Student: The target is a bacterial Type I restriction enzyme R protein N-terminal domain-containing protein: MWDATPEITRAVTIKADRFPSPDPVFACSRGECKRADFIIVADTGRKRIILCIEMKATNAQDKGIIQQLKGAQCFVGYCREVGRLFWQARNFLGDYQYRFVSISHIGASKARTRIAGPKVIHDKPENMFRIPRPGQRLEFKHLV

The starting minibinder is: DDLDVFARIVARMRAAPELDGQNPEASPDISEAALERALAELRDDDPSGSPYGARLVRHRGRDVLLIKRVR

Computed backbone of the complex, before any changes:
Amino acid sequence: MWDATPEITRAVTIKADRFPSPDPVFACSRGECKRADFIIVADTGRKRIILCIEMKATNAQDKGIIQQLKGAQCFVGYCREVGRLFWQARNFLGDYQYRFVSISHIGASKARTRIAGPKVIHDKPENMFRIPRPGQRLEFKHLV
Amino acid sequence: DDLDVFARIVARMRAAPELDGQNPEASPDISEAALERALAELRDDDPSGSPYGARLVRHRGRDVLLIKRVR
């Protein structure tokens, strides 16, 4: 018999590539104008997470994916400053931890590769968690 | 709370002026049938962006990220 209400997650999901890139401002020659696909800011009761997600249909180079995830981090960084300065939210999102994920081979693709997860925490774009051929349902706890 | 403030900041962005920001209210646990409807309802409302849809739902006591190529 279940004797407790399940823990309830609150989240904001953003399709981050819907927002304009900063190419009217920057030369973009260092990759600083790149964007990721999604950002999920979530409070699970146990963890406070900013999850940045890049999705690719094919094998993409890690360097390009890392640049896109860095772009998502920049977007959130700007939002952190807006919250702090214009909404007077002290230490805005300061208790939230970054996590970075790339998801490849969504859809029919060739032979699958099994990737053992690294022992590092996925809290930097360079340490992103790579998920090949995930199906349509991913348990959030395994991404964070 | 910070999540409420973040949702309001996003809702005021002009990237898609017809789009409301997401409500950070807790998601109720949904049935398998409701999950399949949520997955089917993932659509490409933004032709300038990624061909992928994603939505976080709660199902059978677990947080589940639904993903789909919608284009």

Tutor: All structures and binding changes here are computed predictions, unconfirmed by measurement.

Student: Relative to the start, our first template, would F6S with E36M be expected to raise or lower binding?

Tutor: Neither, most likely. In helix 1, the binder's F6 touches target V12, I14, V41, C79, F92 and L93, while serine reaches only V12. E36M gives up a salt bridge to target R137. The contacts don't explain why these losses are tolerated. The template stays.

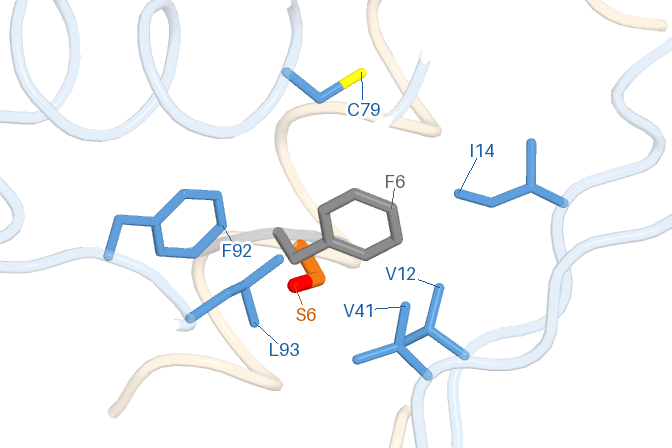
F6S near target V12, I14 and F92, with the old side chain gray, the new one orange and target residues blue. In every panel, a dashed line is a polar contact in that particular model; the discussion ignores those that don't recur across predictions.

Student: Does Y52N reduce the binder's hold?

Tutor: Yes, the predicted hold is reduced. This strand 2 tyrosine lies against target M55, K56 and I106 and hydrogen-bonds to K15 and A57. Asparagine makes no lasting contact, probably lacking the reach.

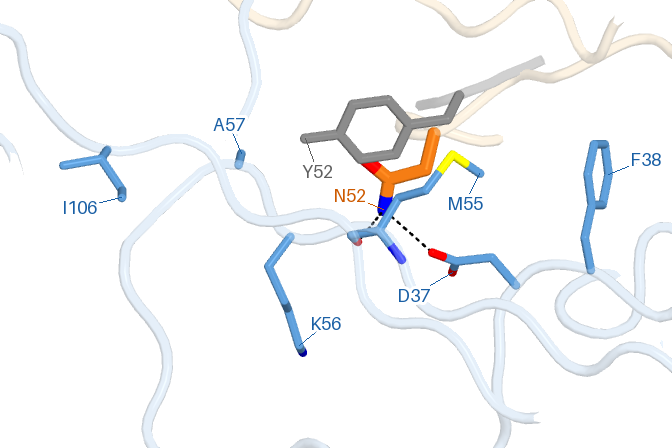
Y52N near target M55, K56 and I106.

Student: Claim: the Y52S, G53W variant and the template bind about equally. True or false?

Tutor: False; it is predicted to bind worse. Serine keeps target K15 and M55 and adds D37 and F38, but loses K56, A57 and I106. The tryptophan only grazes the target, apparently offering little compensation.

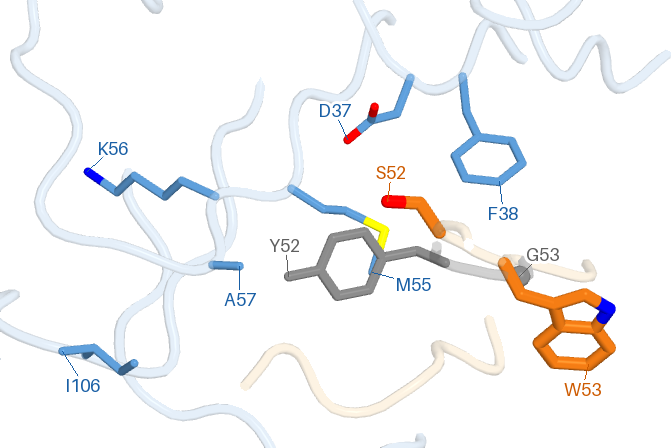
Y52S and G53W near target D37, F38 and M55.

Student: Does Y52L with A54L weaken or strengthen the association?

Tutor: Weakens it, in the model. Binder L54 adds target I40 to its F38 contact, but binder L52 retains only target K15 and M55. Leucine seems a poor substitute for tyrosine's ring and hydroxyl.

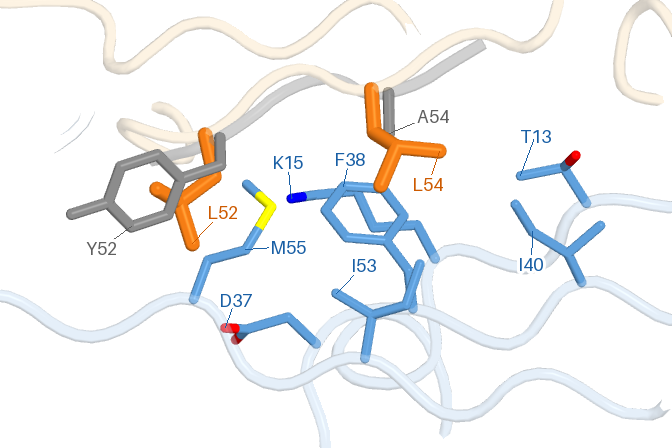
Y52L and A54L near target F38, I40 and M55.

Student: Would D2E with L39M raise or lower binding?

Tutor: Neither is expected, so the template stays. Both edits conserve the chemistry: glutamate still hydrogen-bonds to the backbone of target L93, and methionine still rests on target Q136.

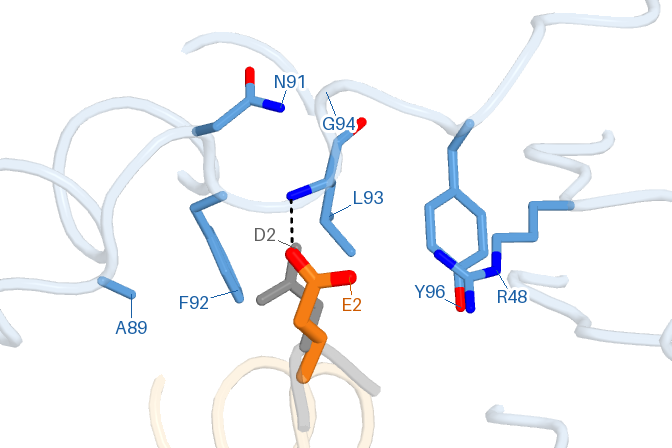
D2E near target F92 and L93.

Student: Does F6L with L56K loosen the hold?

Tutor: Yes, the predicted hold is much weaker, and the binder shifts. Leucine keeps most of phenylalanine's partners, while L56K loses strand 2's contact with target F140. A charge may suit that hydrophobic spot badly, though neither edit is isolated.

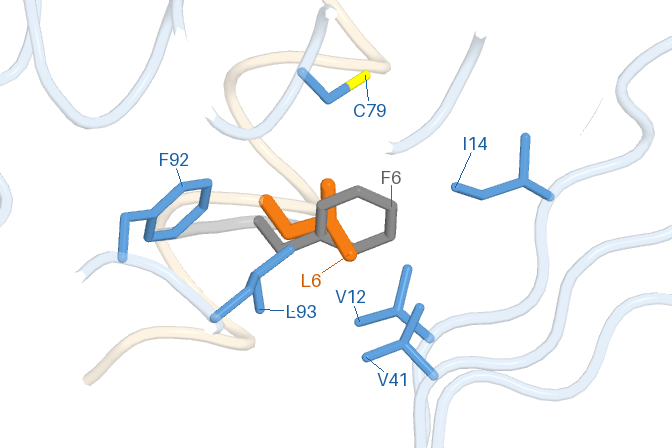
F6L near target V12, V41 and C79.

Student: True or false: the Q22Y variant binds about as well as the template.

Tutor: False; it is predicted to bind better and becomes the template. In strand 1, glutamine touches target V12 and T13. Tyrosine instead lies against target I8 and A11, pairing backbones with A11. Nonpolar packing together with strand pairing plausibly explains the gain.

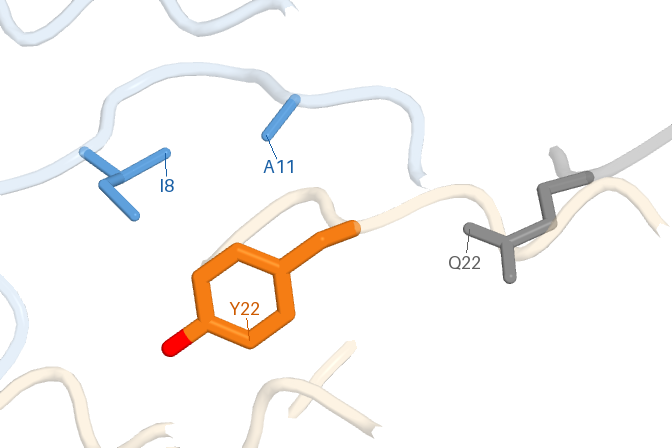
Q22Y near target I8 and A11, with the old binder laid onto the new pose.

Student: Does R8Y with R12L weaken or strengthen the association?

Tutor: Weakens it, by prediction. Both helix 1 positions lean on target W87 before and after. Arginine can make cation–π interactions with tryptophan, which may be what the uncharged replacements lack.

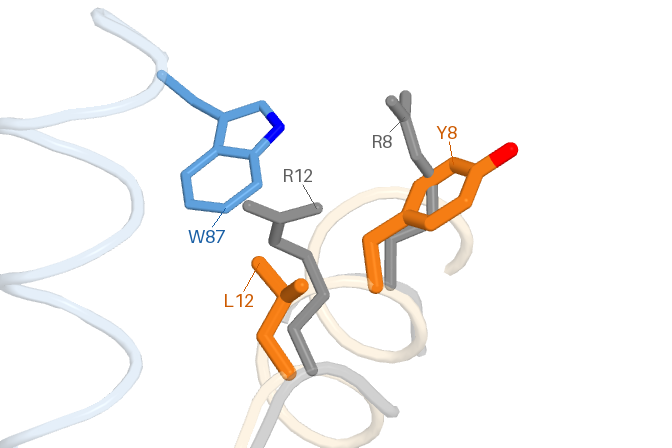
R8Y and R12L near target W87.

Student: Would P17I with E18P be expected to raise or lower binding?

Tutor: Raise it, most likely, and both loop edits join the template. P17I keeps target F19 and exchanges I14 for R18 and F75. E18P trades a salt bridge with target R18 for packing against K15 and R18 and a backbone hydrogen bond to K15. Hydrophobic reach and a stiffer loop may both help.

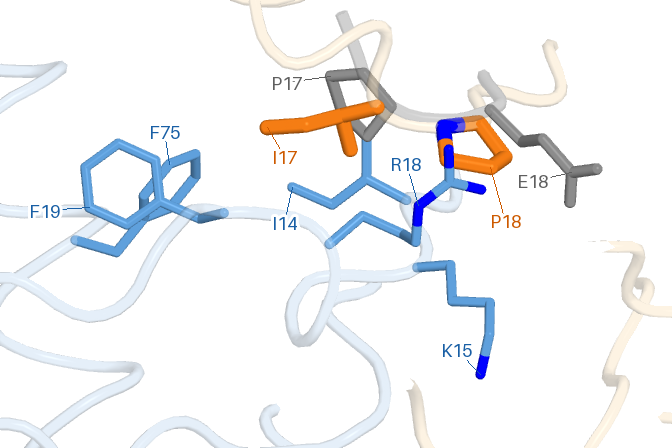
P17I and E18P near target K15, R18, F19 and F75.

Student: Does S50Y with L66D reduce the hold?

Tutor: Yes, the modelled hold drops sharply. The binder's loop serine hydrogen-bonds to target K15, D17 and D37. Tyrosine, perhaps too bulky, loses all of these and merely brushes M55. The aspartate gains a hydrogen bond to target Q136, but could carry its own cost.

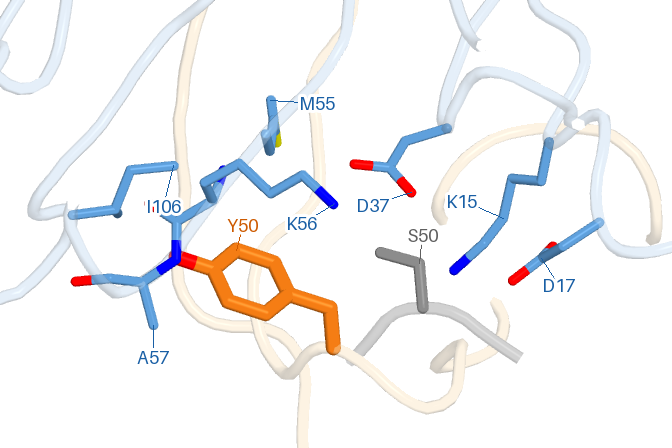
S50Y near target K15, D17 and D37.

Student: Claim: the V10L, D20P variant matches the template. True or false?

Tutor: False; computed binding is worse. Leucine gains target F75, while binder I17 loses it. Proline has no amide hydrogen, which may explain why D20P breaks strand 1's backbone bond to target T13, although binder L19 picks one up.

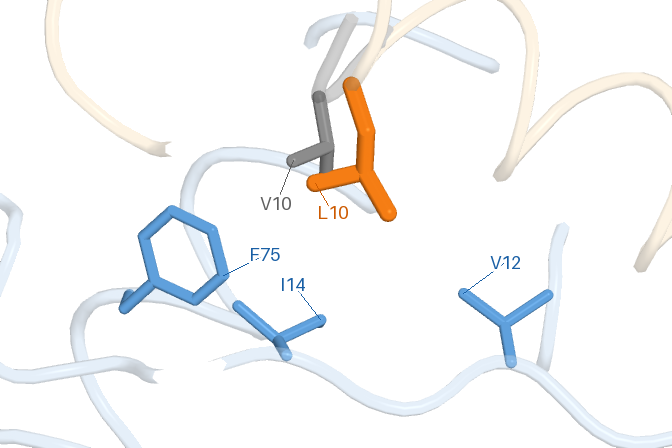
V10L near target I14 and F75.

Student: Does L19A with R69F weaken or strengthen the association?

Tutor: It is predicted to weaken it greatly. Binder L19 covers target V12 and I14, which alanine no longer reaches, and the preceding loop loses contacts too. Binder position 69 only skims the target either way, so the missing leucine is the likelier cause.

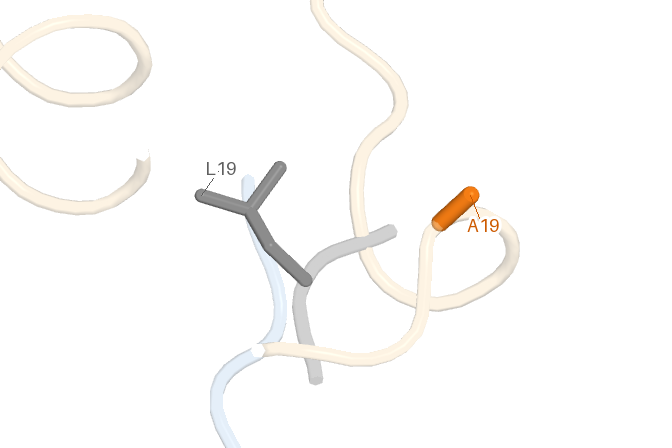
L19A, with the old binder laid onto the new pose.

Student: Would D4W with R58Y raise or lower binding?

Tutor: Neither; predicted binding is about unchanged, and the template stays. D4W loses a salt bridge to target R10, and R58Y a hydrogen bond to the backbone of target I8. Neither ring finds a stable partner, so those polar links look dispensable.

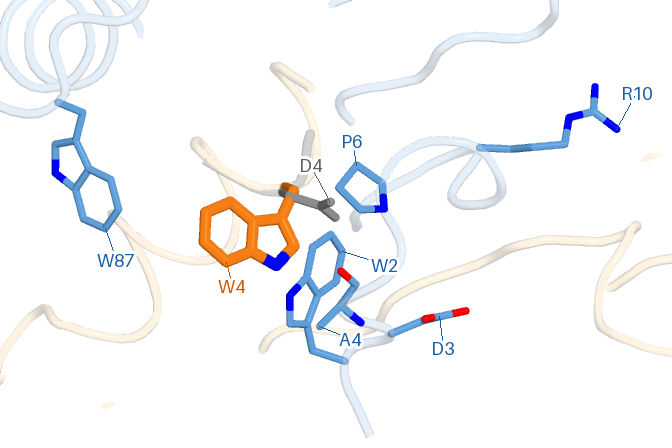
D4W near target R10 and W87.

Student: Does S50L with V64D loosen the hold?

Tutor: Yes, greatly, in the model. Leucine touches target K15, D17, D37 and F38 but keeps only the hydrogen bond to D17, and binder P18 loses target K15. V64D swaps packing against target R137 for a salt bridge. Disturbed hydrogen bonding may outweigh the new contacts.

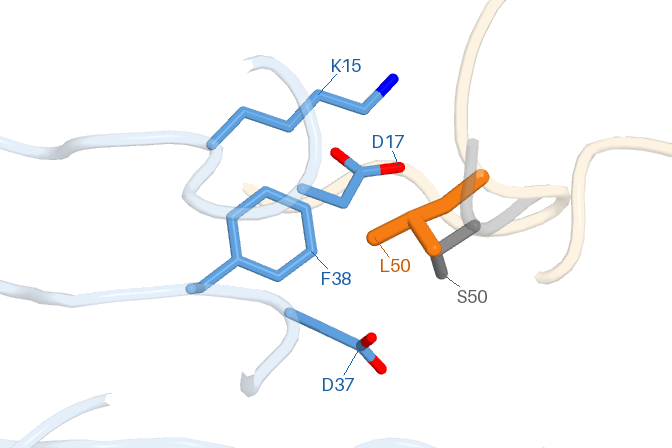
S50L near target K15, D17, D37 and F38.

Student: True or false: Y52W with G61S leaves binding about equal.

Tutor: False; predicted binding is far worse. Tryptophan keeps target K15 and M55 but loses K56, I106 and the hydrogen bond to A57, perhaps for want of a hydroxyl. Binder I17 and P18 lose contacts as well. G61S gives up only a glancing touch on target E7, though it could strain its loop.

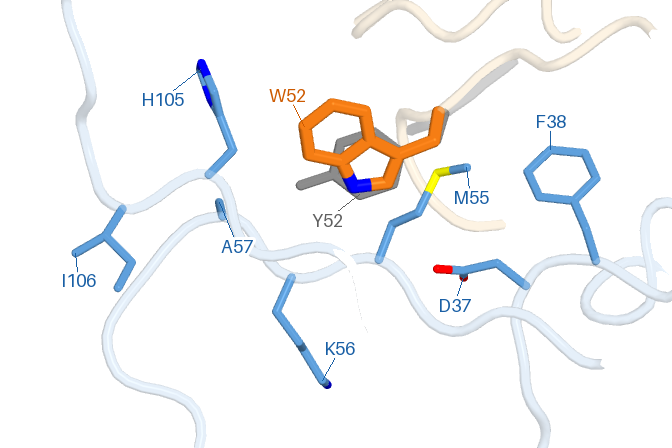
Y52W near target M55, A57 and I106.

Student: Does P18V with G53A weaken or strengthen the association?

Tutor: Weakens it, as computed. Valine touches target I14 but gives up proline's contacts with K15 and R18, suggesting that proline positions the loop. Alanine, like glycine, scarcely reaches target F38.

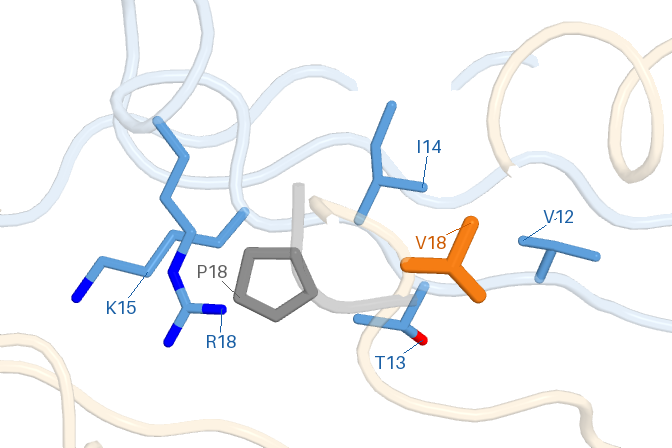
P18V near target I14, K15 and R18.

Student: Would D1E with R69W be expected to raise or lower binding?

Tutor: Lower it, most likely. Glutamate keeps the salt bridge to target R10 but approaches target D43, which may repel it. R69W loses a faint contact with target I106. Either edit could be responsible.

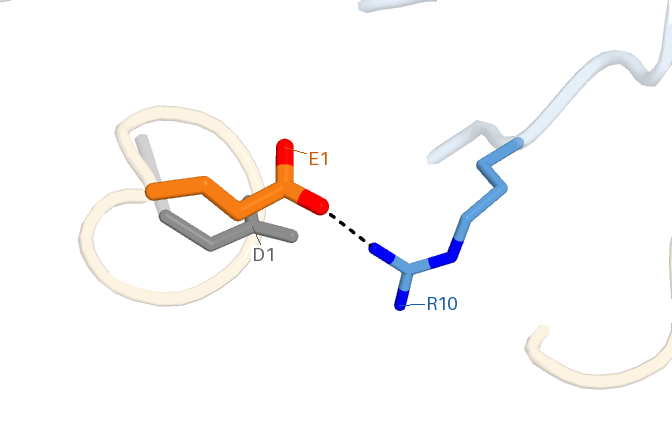
D1E near target R10.

Student: Which design comes out best?

Tutor: The template carrying Q22Y, P17I and E18P, predicted to bind far better than the start, with a confidently modelled interface: DDLDVFARIVARMRAAIPLDGYNPEASPDISEAALERALAELRDDDPSGSPYGARLVRHRGRDVLLIKRVR

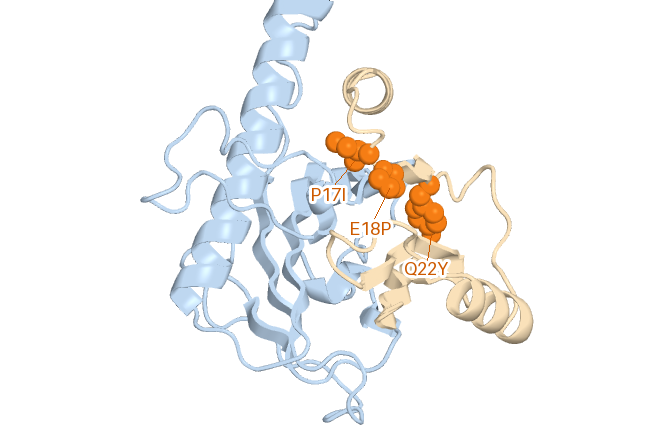
The final complex, with the target pale blue, the binder pale orange and the side chains changed by P17I, E18P and Q22Y as orange spheres.

Student: What does this target want from a binder?

Tutor: The predictions favor backbone pairing with target A11, T13 and K15, flanked by hydrophobic side chains. That means binder I17 against target F19 and F75, proline at 18, binder L19 over target V12 and I14, and binder Y22 beside target I8. They also favor a small, polar serine at binder position 50, by target D17 and D37, and tyrosine at 52, spanning target M55, A57 and I106. Every variant replacing either fares worse.

Binder L56 against target F140 and the arginines on target W87 look worth keeping, though that evidence, like most here, comes from paired edits. Salt bridges from binder D4 and E36 seem to matter less. The predictions argue against bulk at binder position 50, charge at 56, a short side chain at 19 and proline at 20, where the backbone pairs with the target.